# Designing a minibinder for a DUF11 domain-containing protein

The target is a DUF11 domain-containing protein from an unclassified Erythrobacter, possibly just one domain of it.

Target sequence: MRLALLAAALAIGVPTHASEAVRIDRSVFIERVQHSEGRTVCTLAPAESLSRGDRVVLMLNWYAPTASNIGFVVSSRVPERLAFERVGSAAYQVSVDGGRTWGPLSTRRLGTRRANESDVTDVRWIISREDAARGRGMLTYSAQVR

Starting design: MEEFDFKQFMKFFSKLNKDDPEDLLYFFVWIYIFVKNNKKKLSKKELKQFKKLLKEIQSMAKKKGVILKFEIN

Predicted structure:
Amino acid sequence: MRLALLAAALAIGVPTHASEAVRIDRSVFIERVQHSEGRTVCTLAPAESLSRGDRVVLMLNWYAPTASNIGFVVSSRVPERLAFERVGSAAYQVSVDGGRTWGPLSTRRLGTRRANESDVTDVRWIISREDAARGRGMLTYSAQVR
Amino acid sequence: MEEFDFKQFMKFFSKLNKDDPEDLLYFFVWIYIFVKNNKKKLSKKELKQFKKLLKEIQSMAKKKGVILKFEIN
């Protein structure tokens, strides 16, 4: 399983349209946690090739221009080959139906069952006016390669 | 071009969960990439402050028994 295929899927499956006033840069990293000699080593590395079970972190860096003191929404499609795990420290909403409905994962349902992380199709962040006024920010979520 | 507000950025950083090694790692990498991509737009003072912040993040993780790494290549 190679990065090139997964990277193409990320680019295709995550159309994020910011207003002309907001730019978004996307990066994908492999995260590794190694325990050795009583220490834990946490590593991020640029994702060059991905294999089933790899944990990846998707990082979205947004930039708001000078005139953009207005709140906005950033959304990201989770590629089918990735199983969503969690979002970083920013407040967020998820969709399990391709972006048709949104909310906390705990309130999402698929038919009669509760949705879980692997059902998440999309993630979004609502950036307040106050946060947007900082001009820049970072949004992350993690997923595992199926 | 608007001046980068380092004080507001530091307020954002102070709200993050500094006890979680993964949050520390993500912010370490974010700051590194941010500085790399915005080198021309940052003053010498701002660059020094970011370098100090990176060292502080590594120190916080080390106190938790965690070594943070970001592999460039």
């Amino acid at each position: 399983m190679r990065l090139a295929l997964l990277a193409a899927a990320l680019a295709i499956g995550v159309p994020t349209h910011a207003s002309e006033a907001v730019r978004i840069d996307r990066s994908v990293f492999i995260e590794r946690v190694q325990h050795s000699e009583g220490r834990t080593v946490c590593t991020l590395a640029p994702a060059e090739s991905l294999s089933r079970g790899d944990r990846v972190v998707l990082m979205l860096n947004w930039y708001a221009p000078t005139a953009s003191n207005i709140g906005f929404v950033v959304s990201s499609r989770v590629p089918e080959r990735l199983a969503f795990e969690r979002v970083g420290s920013a407040a967020y909403q998820v969709s399990v139906d391709g972006g048709r409905t949104w909310g906390p994962l705990s309130t999402r349902r698929l038919g009669t069952r509760r949705a879980n992380e692997s059902d998440v199709t999309d993630v979004r962040w609502i950036i307040s006016r106050e946060d947007a006024a900082r001009g820049r920010g970072m949004l992350t979520y993690s997923a595992q390669v199926r | 071009m608007e001046e980068f507000d380092f004080k507001q950025f530091m307020k954002f950083f102070s709200k993050l969960n500094k006890d979680d090694p993964e949050d520390l790692l993500y912010f370490f990498v974010w700051i590194y990439i941010f500085v790399k991509n915005n080198k021309k737009k940052l003053s010498k003072k701002e660059l020094k402050q970011f370098k100090k912040l990176l060292k502080e993040i590594q120190s916080m993780a080390k106190k938790k028994g965690v070594i943070l790494k970001f592999e460039i290549n």

The starting design is a 73-residue minibinder with helices and a strand near its C-terminus. Modelling gives it no reliable position on the target. All structures and shifts in binding described here are computed, not measured. Each mutant is made from, and compared with, the best design so far, called the working design.

## Mutant 1

Problem: What is L16A/K69V/N73F likely to do to predicted binding?

Solution: Likely diminish it. The binder's loop residue Leu16 shrinks, Lys69 in the strand loses its charge, and terminal Asn73 turns aromatic. Neither version docks convincingly, so contacts cannot apportion the loss. The starting design remains the working design.

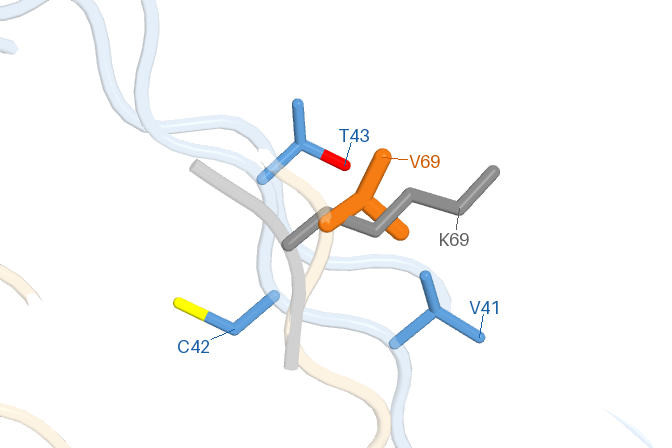
K69V with target Val41, Cys42 and Thr43; in close-ups the old side chain is gray, the new one orange and the target's residues blue. The close-ups each come from a single predicted structure, whose polar contacts are dashed; the text counts only contacts that most of the models share.

## Mutant 2

Problem: Would E71D be expected to bind less well than the working design?

Solution: Yes, by prediction. The binder's Glu71, just past the strand, keeps its negative charge but loses one carbon of reach. With the placement still uncertain, no lost contact can be identified. The change is dropped.

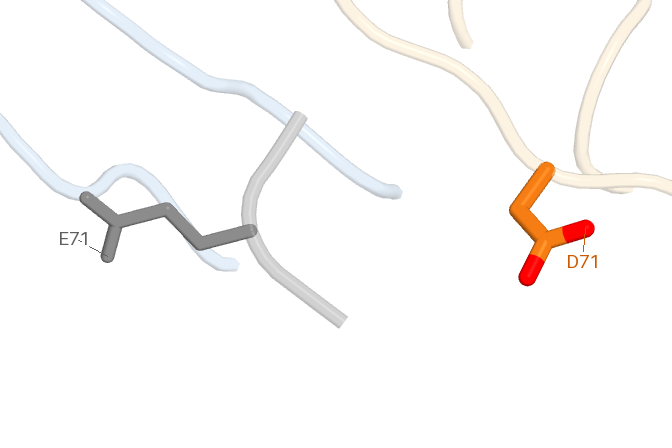
E71D, with the old binder laid onto the new pose and no target residue close enough to draw.

## Mutant 3

Problem: Is K69Y predicted to bind more weakly or more strongly?

Solution: More weakly, according to the prediction. Tyrosine generally suits strands, but putting its ring in place of the binder's flexible, charged Lys69 yields no settled interface. Lysine stays.

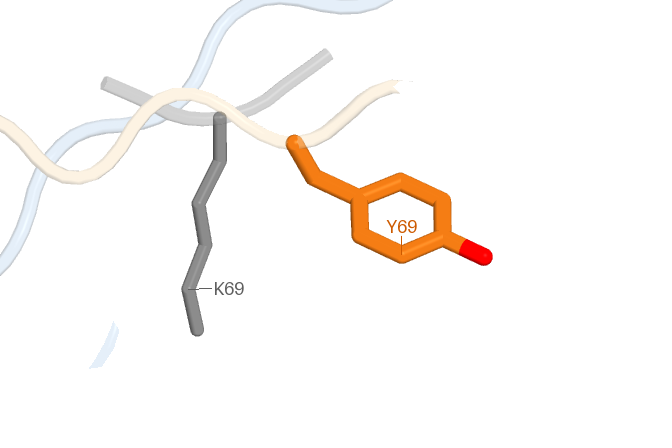
K69Y, with the old binder laid onto the new pose and no target residue near enough to show.

## Mutant 4

Problem: Could F27Y/L68F/K69Q boost predicted binding?

Solution: No, it likely reduces it. The binder gains a hydroxyl at Phe27 in the second helix, while its strand gains a ring and loses a charge. No dependable contacts separate these effects, and all three changes are discarded.

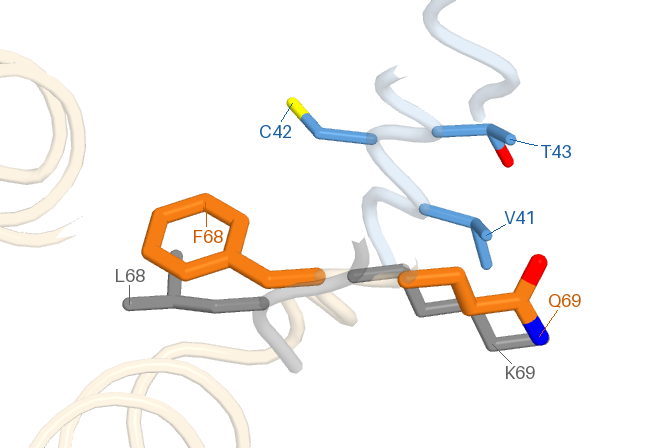
K69Q and L68F with target Val41, Cys42 and Thr43.

## Mutant 5

Problem: What is L68F alone expected to do to binding?

Solution: Likely weaken it. The binder's strand position 68 stays hydrophobic but becomes bulkier and more rigid. This change may have contributed to the previous loss, though no trustworthy pose shows how. Leu68 is retained.

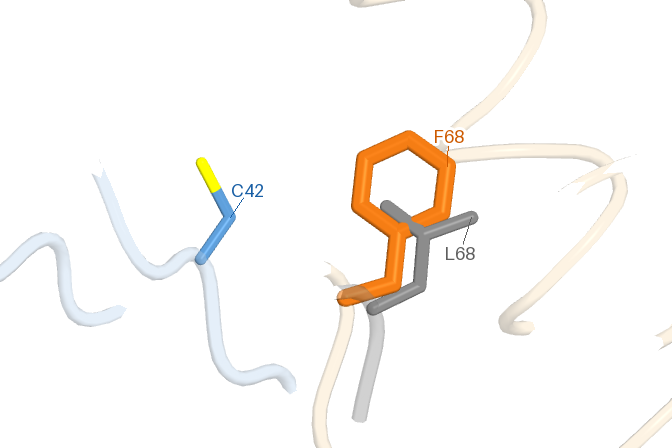
L68F with target Cys42.

## Mutant 6

Problem: Is L16A on its own predicted to bind less well than the working design?

Solution: Yes, it is expected to. Alanine removes most of a hydrophobic side chain from the loop after the binder's first helix. That might loosen the binder's own packing, but docking is too uncertain to support an explanation. Leu16 stays.

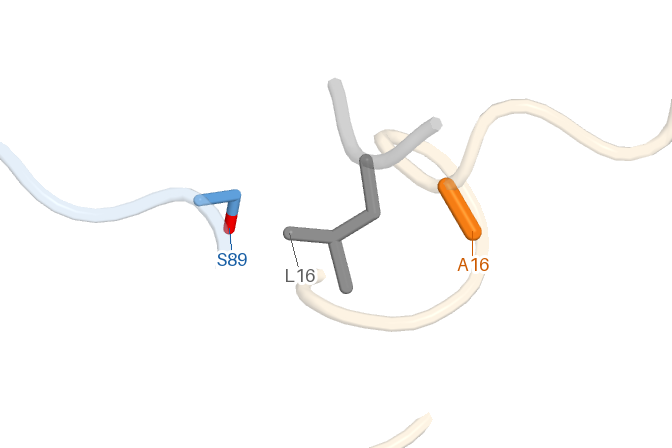
L16A with target Ser89.

## Mutant 7

Problem: Would E2K/G65S/I67T be expected to bind more weakly or more strongly?

Solution: More weakly, as modelled. The binder has a charge reversed near its N-terminus, a flexible glycine replaced just before the strand, and a strand residue made more polar. It still finds no definite site, and no single change can be blamed. None is kept.

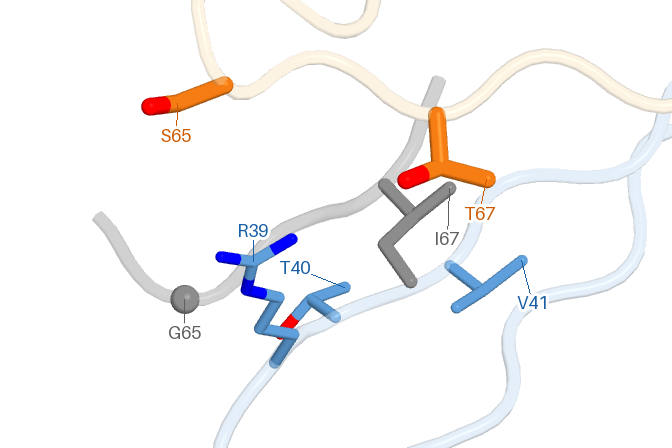
I67T and G65S with target Arg39, Thr40 and Val41.

## Mutant 8

Problem: Could K69S strengthen computed binding?

Solution: No, it likely weakens it. A small polar residue at the binder's strand position 69 loses to lysine, as the large tyrosine does. Lysine's charge or length may matter, although no reliable contact shows which. The working design stands.

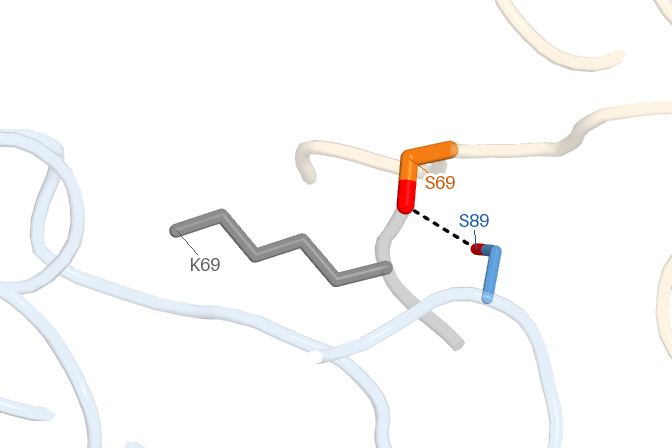
K69S with target Ser89, the old binder laid onto the new pose.

## Mutant 9

Problem: What is F12H predicted to do to binding?

Solution: Likely diminish it. Histidine keeps a ring in the binder's first helix, but a smaller, more polar one. Lost hydrophobic surface is a possible cause, unconfirmed while the complex remains ill defined. Phe12 is kept.

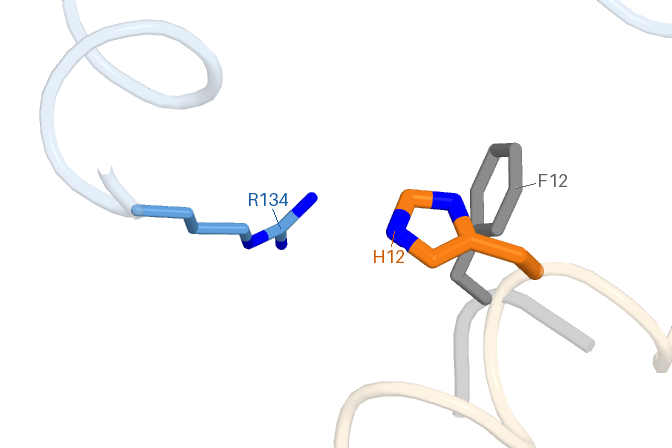
F12H with target Arg134.

## Mutant 10

Problem: Would F70L be expected to bind less well than the working design?

Solution: Yes, according to the prediction. Leucine keeps the binder's strand position 70 nonpolar but gives up the broad aromatic face. There are no firm contacts to compare, and Phe70 remains.

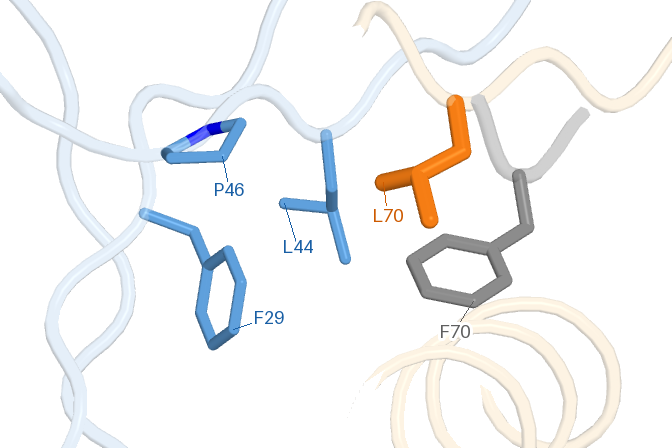
F70L with target Phe29, Leu44 and Pro46.

## Mutant 11

Problem: Is N73M predicted to bind more weakly or more strongly?

Solution: Probably neither; the two come out roughly equal. Chain ends are often mobile, which may be why the binder tolerates a hydrophobic side chain in place of its terminal amide. Its position stays unresolved, and the change is not adopted.

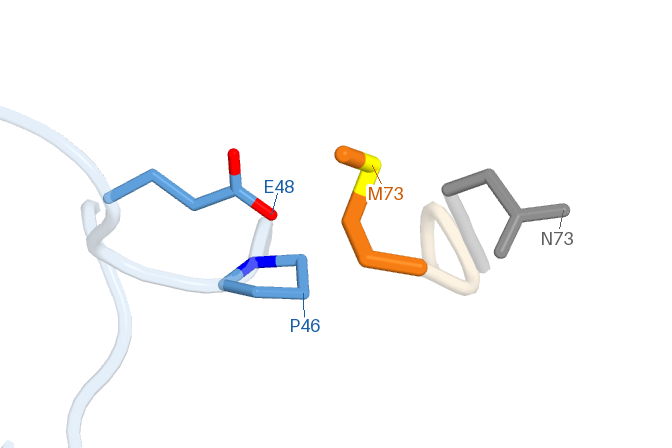
N73M with target Pro46 and Glu48.

## Mutant 12

Problem: Could D23H/Y26H/I33T improve predicted binding?

Solution: No, it likely reduces it. The binder's second helix loses a negative charge, a large aromatic ring and some hydrophobic bulk together. Without a credible pose, their effects cannot be separated. All three are set aside.

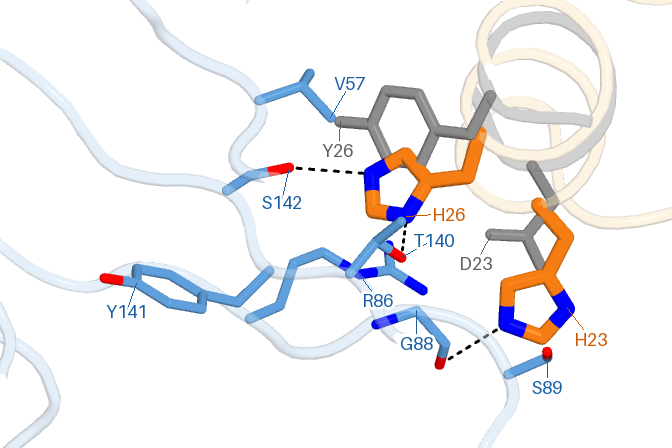
Y26H and D23H with target residues including Val57, Arg86 and Thr140.

## Mutant 13

Problem: What is Q8E expected to do to binding?

Solution: Likely weaken it. Glutamate matches the shape of Gln8 in the binder's first helix, but adds a negative charge and cannot donate the amide's hydrogen bonds. No stable contacts reveal which matters. The starting design is still the working design.

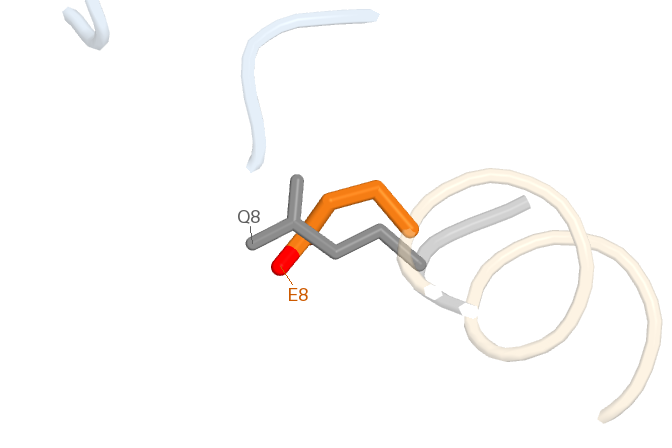
Q8E, with the old binder laid onto the new pose and no target residue within drawing range.

## Mutant 14

Problem: Would F34Y be expected to bind less well than the working design?

Solution: No, it is predicted to bind far better. One added hydroxyl in the second helix takes the binder from an uncertain placement to a defined interface. Yet Tyr34 only grazes the target's Arg136, too little to explain so large a gain. The change may instead tip the whole binder toward one arrangement. F34Y becomes the working design.

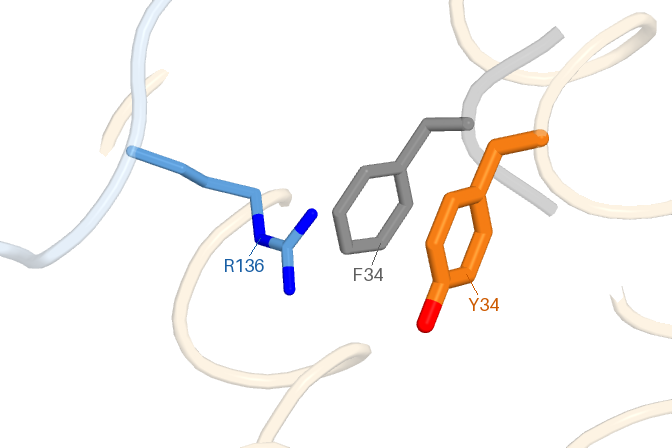
F34Y with target Arg136.

## Mutant 15

Problem: Is E2D/K15D/L25F predicted to bind more weakly or more strongly?

Solution: Much more weakly, by prediction. The binder's position 2 makes no lasting target contact either way. In the first helix, Lys15 lies against the target's like-charged Arg134, and Asp15 turns that pairing into a salt bridge. In the second helix, Leu25 rests on target Cys42 and Leu44, and Phe25 reaches Thr43 as well.

These look like local gains, but contacts shift elsewhere. The binder's Phe12 moves from target Met138 to Arg134, its Phe9 leaves target Arg136, and its Glu22 stops packing against target Glu31. The helices may sit less well overall, though no single change is shown to be responsible. The working design keeps only F34Y.

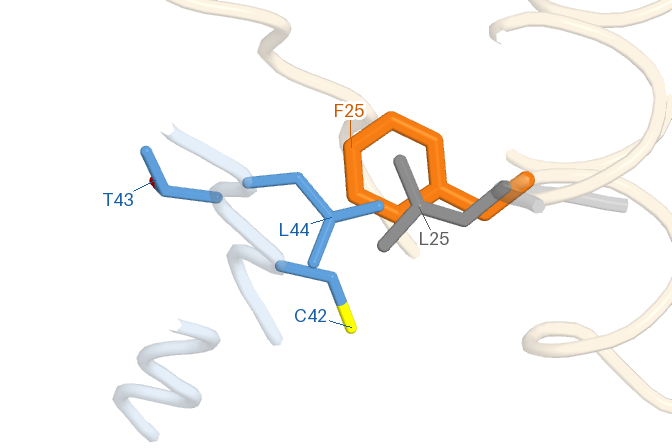
L25F with target Cys42, Thr43 and Leu44.

## Mutant 16

Problem: Could F12Y boost modelled binding?

Solution: No, binding is expected to stay level. The binder's Phe12 lies on target Gly137 and Met138. Tyr12 keeps Gly137, trades Met138 for Arg134 and forms a hydrogen bond with the backbone of Arg136. The binder's Tyr34 also settles against Arg136.

However, that target arginine loses its salt bridge with the binder's Asp5, its hydrogen bond with Gln8 and its packing with Phe9. The gains and losses appear to cancel, and Phe12 stays.

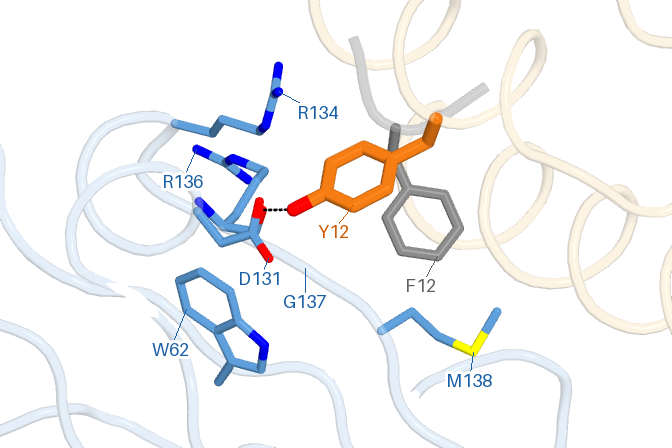
F12Y with target residues including Arg134, Arg136, Gly137 and Met138.

## Mutant 17

Problem: What is K11G/Y34F/I67T likely to do to predicted binding?

Solution: Likely enhance it. In the binder's first helix, Lys11 lies against target Arg134, whereas Gly11 hardly reaches it, which may ease crowding of positive charge. Phe34 brushes target Arg136 just as Tyr34 does. In the strand, Thr67 gives up isoleucine's contact with target Arg39 but keeps the packing on Val41 and the backbone hydrogen bonds with Thr40 and Cys42. Like isoleucine, threonine is beta-branched and suits a strand.

Elsewhere, the binder's Phe70 gains target Pro46, while its Val29 loses target Met59. No one change can take the credit, and I67T also appears in the unsuccessful mutant 7. All three are carried forward.

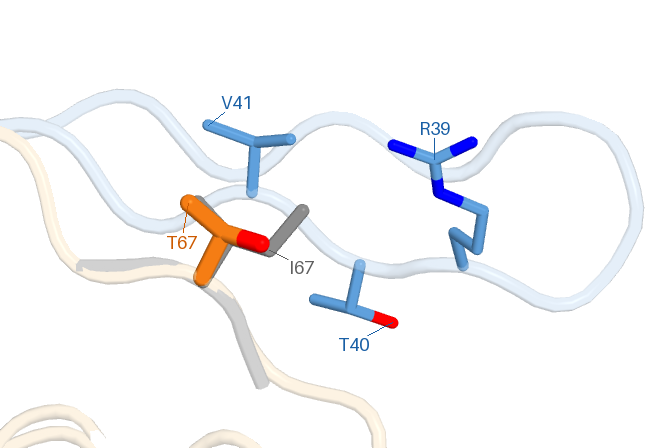
I67T with target Arg39, Thr40 and Val41.

## The resulting design

Mutant 17 is the best overall, with a confidently modelled interface and far better predicted binding than the start. Because position 34 has reverted, it differs from the start only by K11G/I67T, so the Tyr34 hydroxyl is dispensable in this background.

Final design: MEEFDFKQFMGFFSKLNKDDPEDLLYFFVWIYIFVKNNKKKLSKKELKQFKKLLKEIQSMAKKKGVTLKFEIN

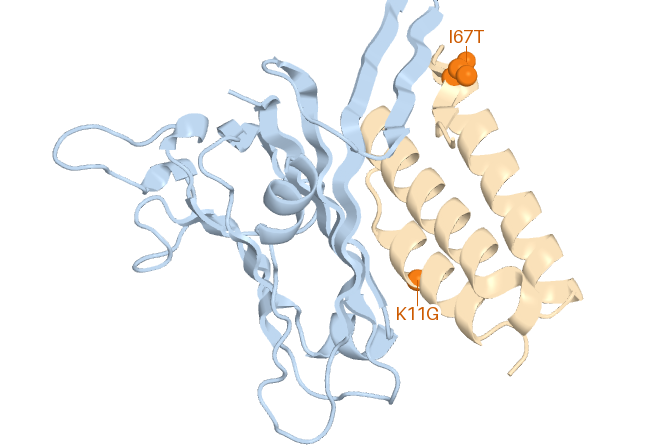
The whole final complex, target pale blue and binder pale orange, with side chains that differ from the start as orange spheres.

## What this target wants

The predictions favor a binder strand paired along the target's own. Binder residues 65, 67, 69 and 71 make backbone hydrogen bonds with target Thr40, Cys42 and Leu44. Threonine fits at 67, long Lys69 lies across target Val41 and Thr43, and aromatic Phe70 covers target Phe29, Leu44 and Pro46.

They also favor hydrophobic side chains on the second helix. The binder's Leu25, Val29 and Ile33 cover the patch formed by target Phe29, Cys42 and Leu44. Its large Tyr26 and Trp30 rings both reach target Met138, and Tyr26 donates a hydrogen bond to target Glu31. Nearby, acidic Asp20, Glu22 and Asp23 pair with target Arg86, and Glu22 also with Arg55.

On the first helix, the binder's Asp5, Gln8 and Phe9 hold target Arg136 through a charge, an amide and a ring. Phe12 covers target Gly137 and Met138, with tyrosine about as good, and Lys15 pairs with target Asp131. Many of these preferences rest on the modelled pose rather than on isolated changes.

In the poorly docked starting background, the predictions disfavor Glu8, His12, Ala16, Phe68, Tyr69, Ser69, Leu70 and Asp71 in the binder. They also argue against trusting a new salt bridge or hydrogen bond when it comes with lost contacts around the target's Arg136 and Met138.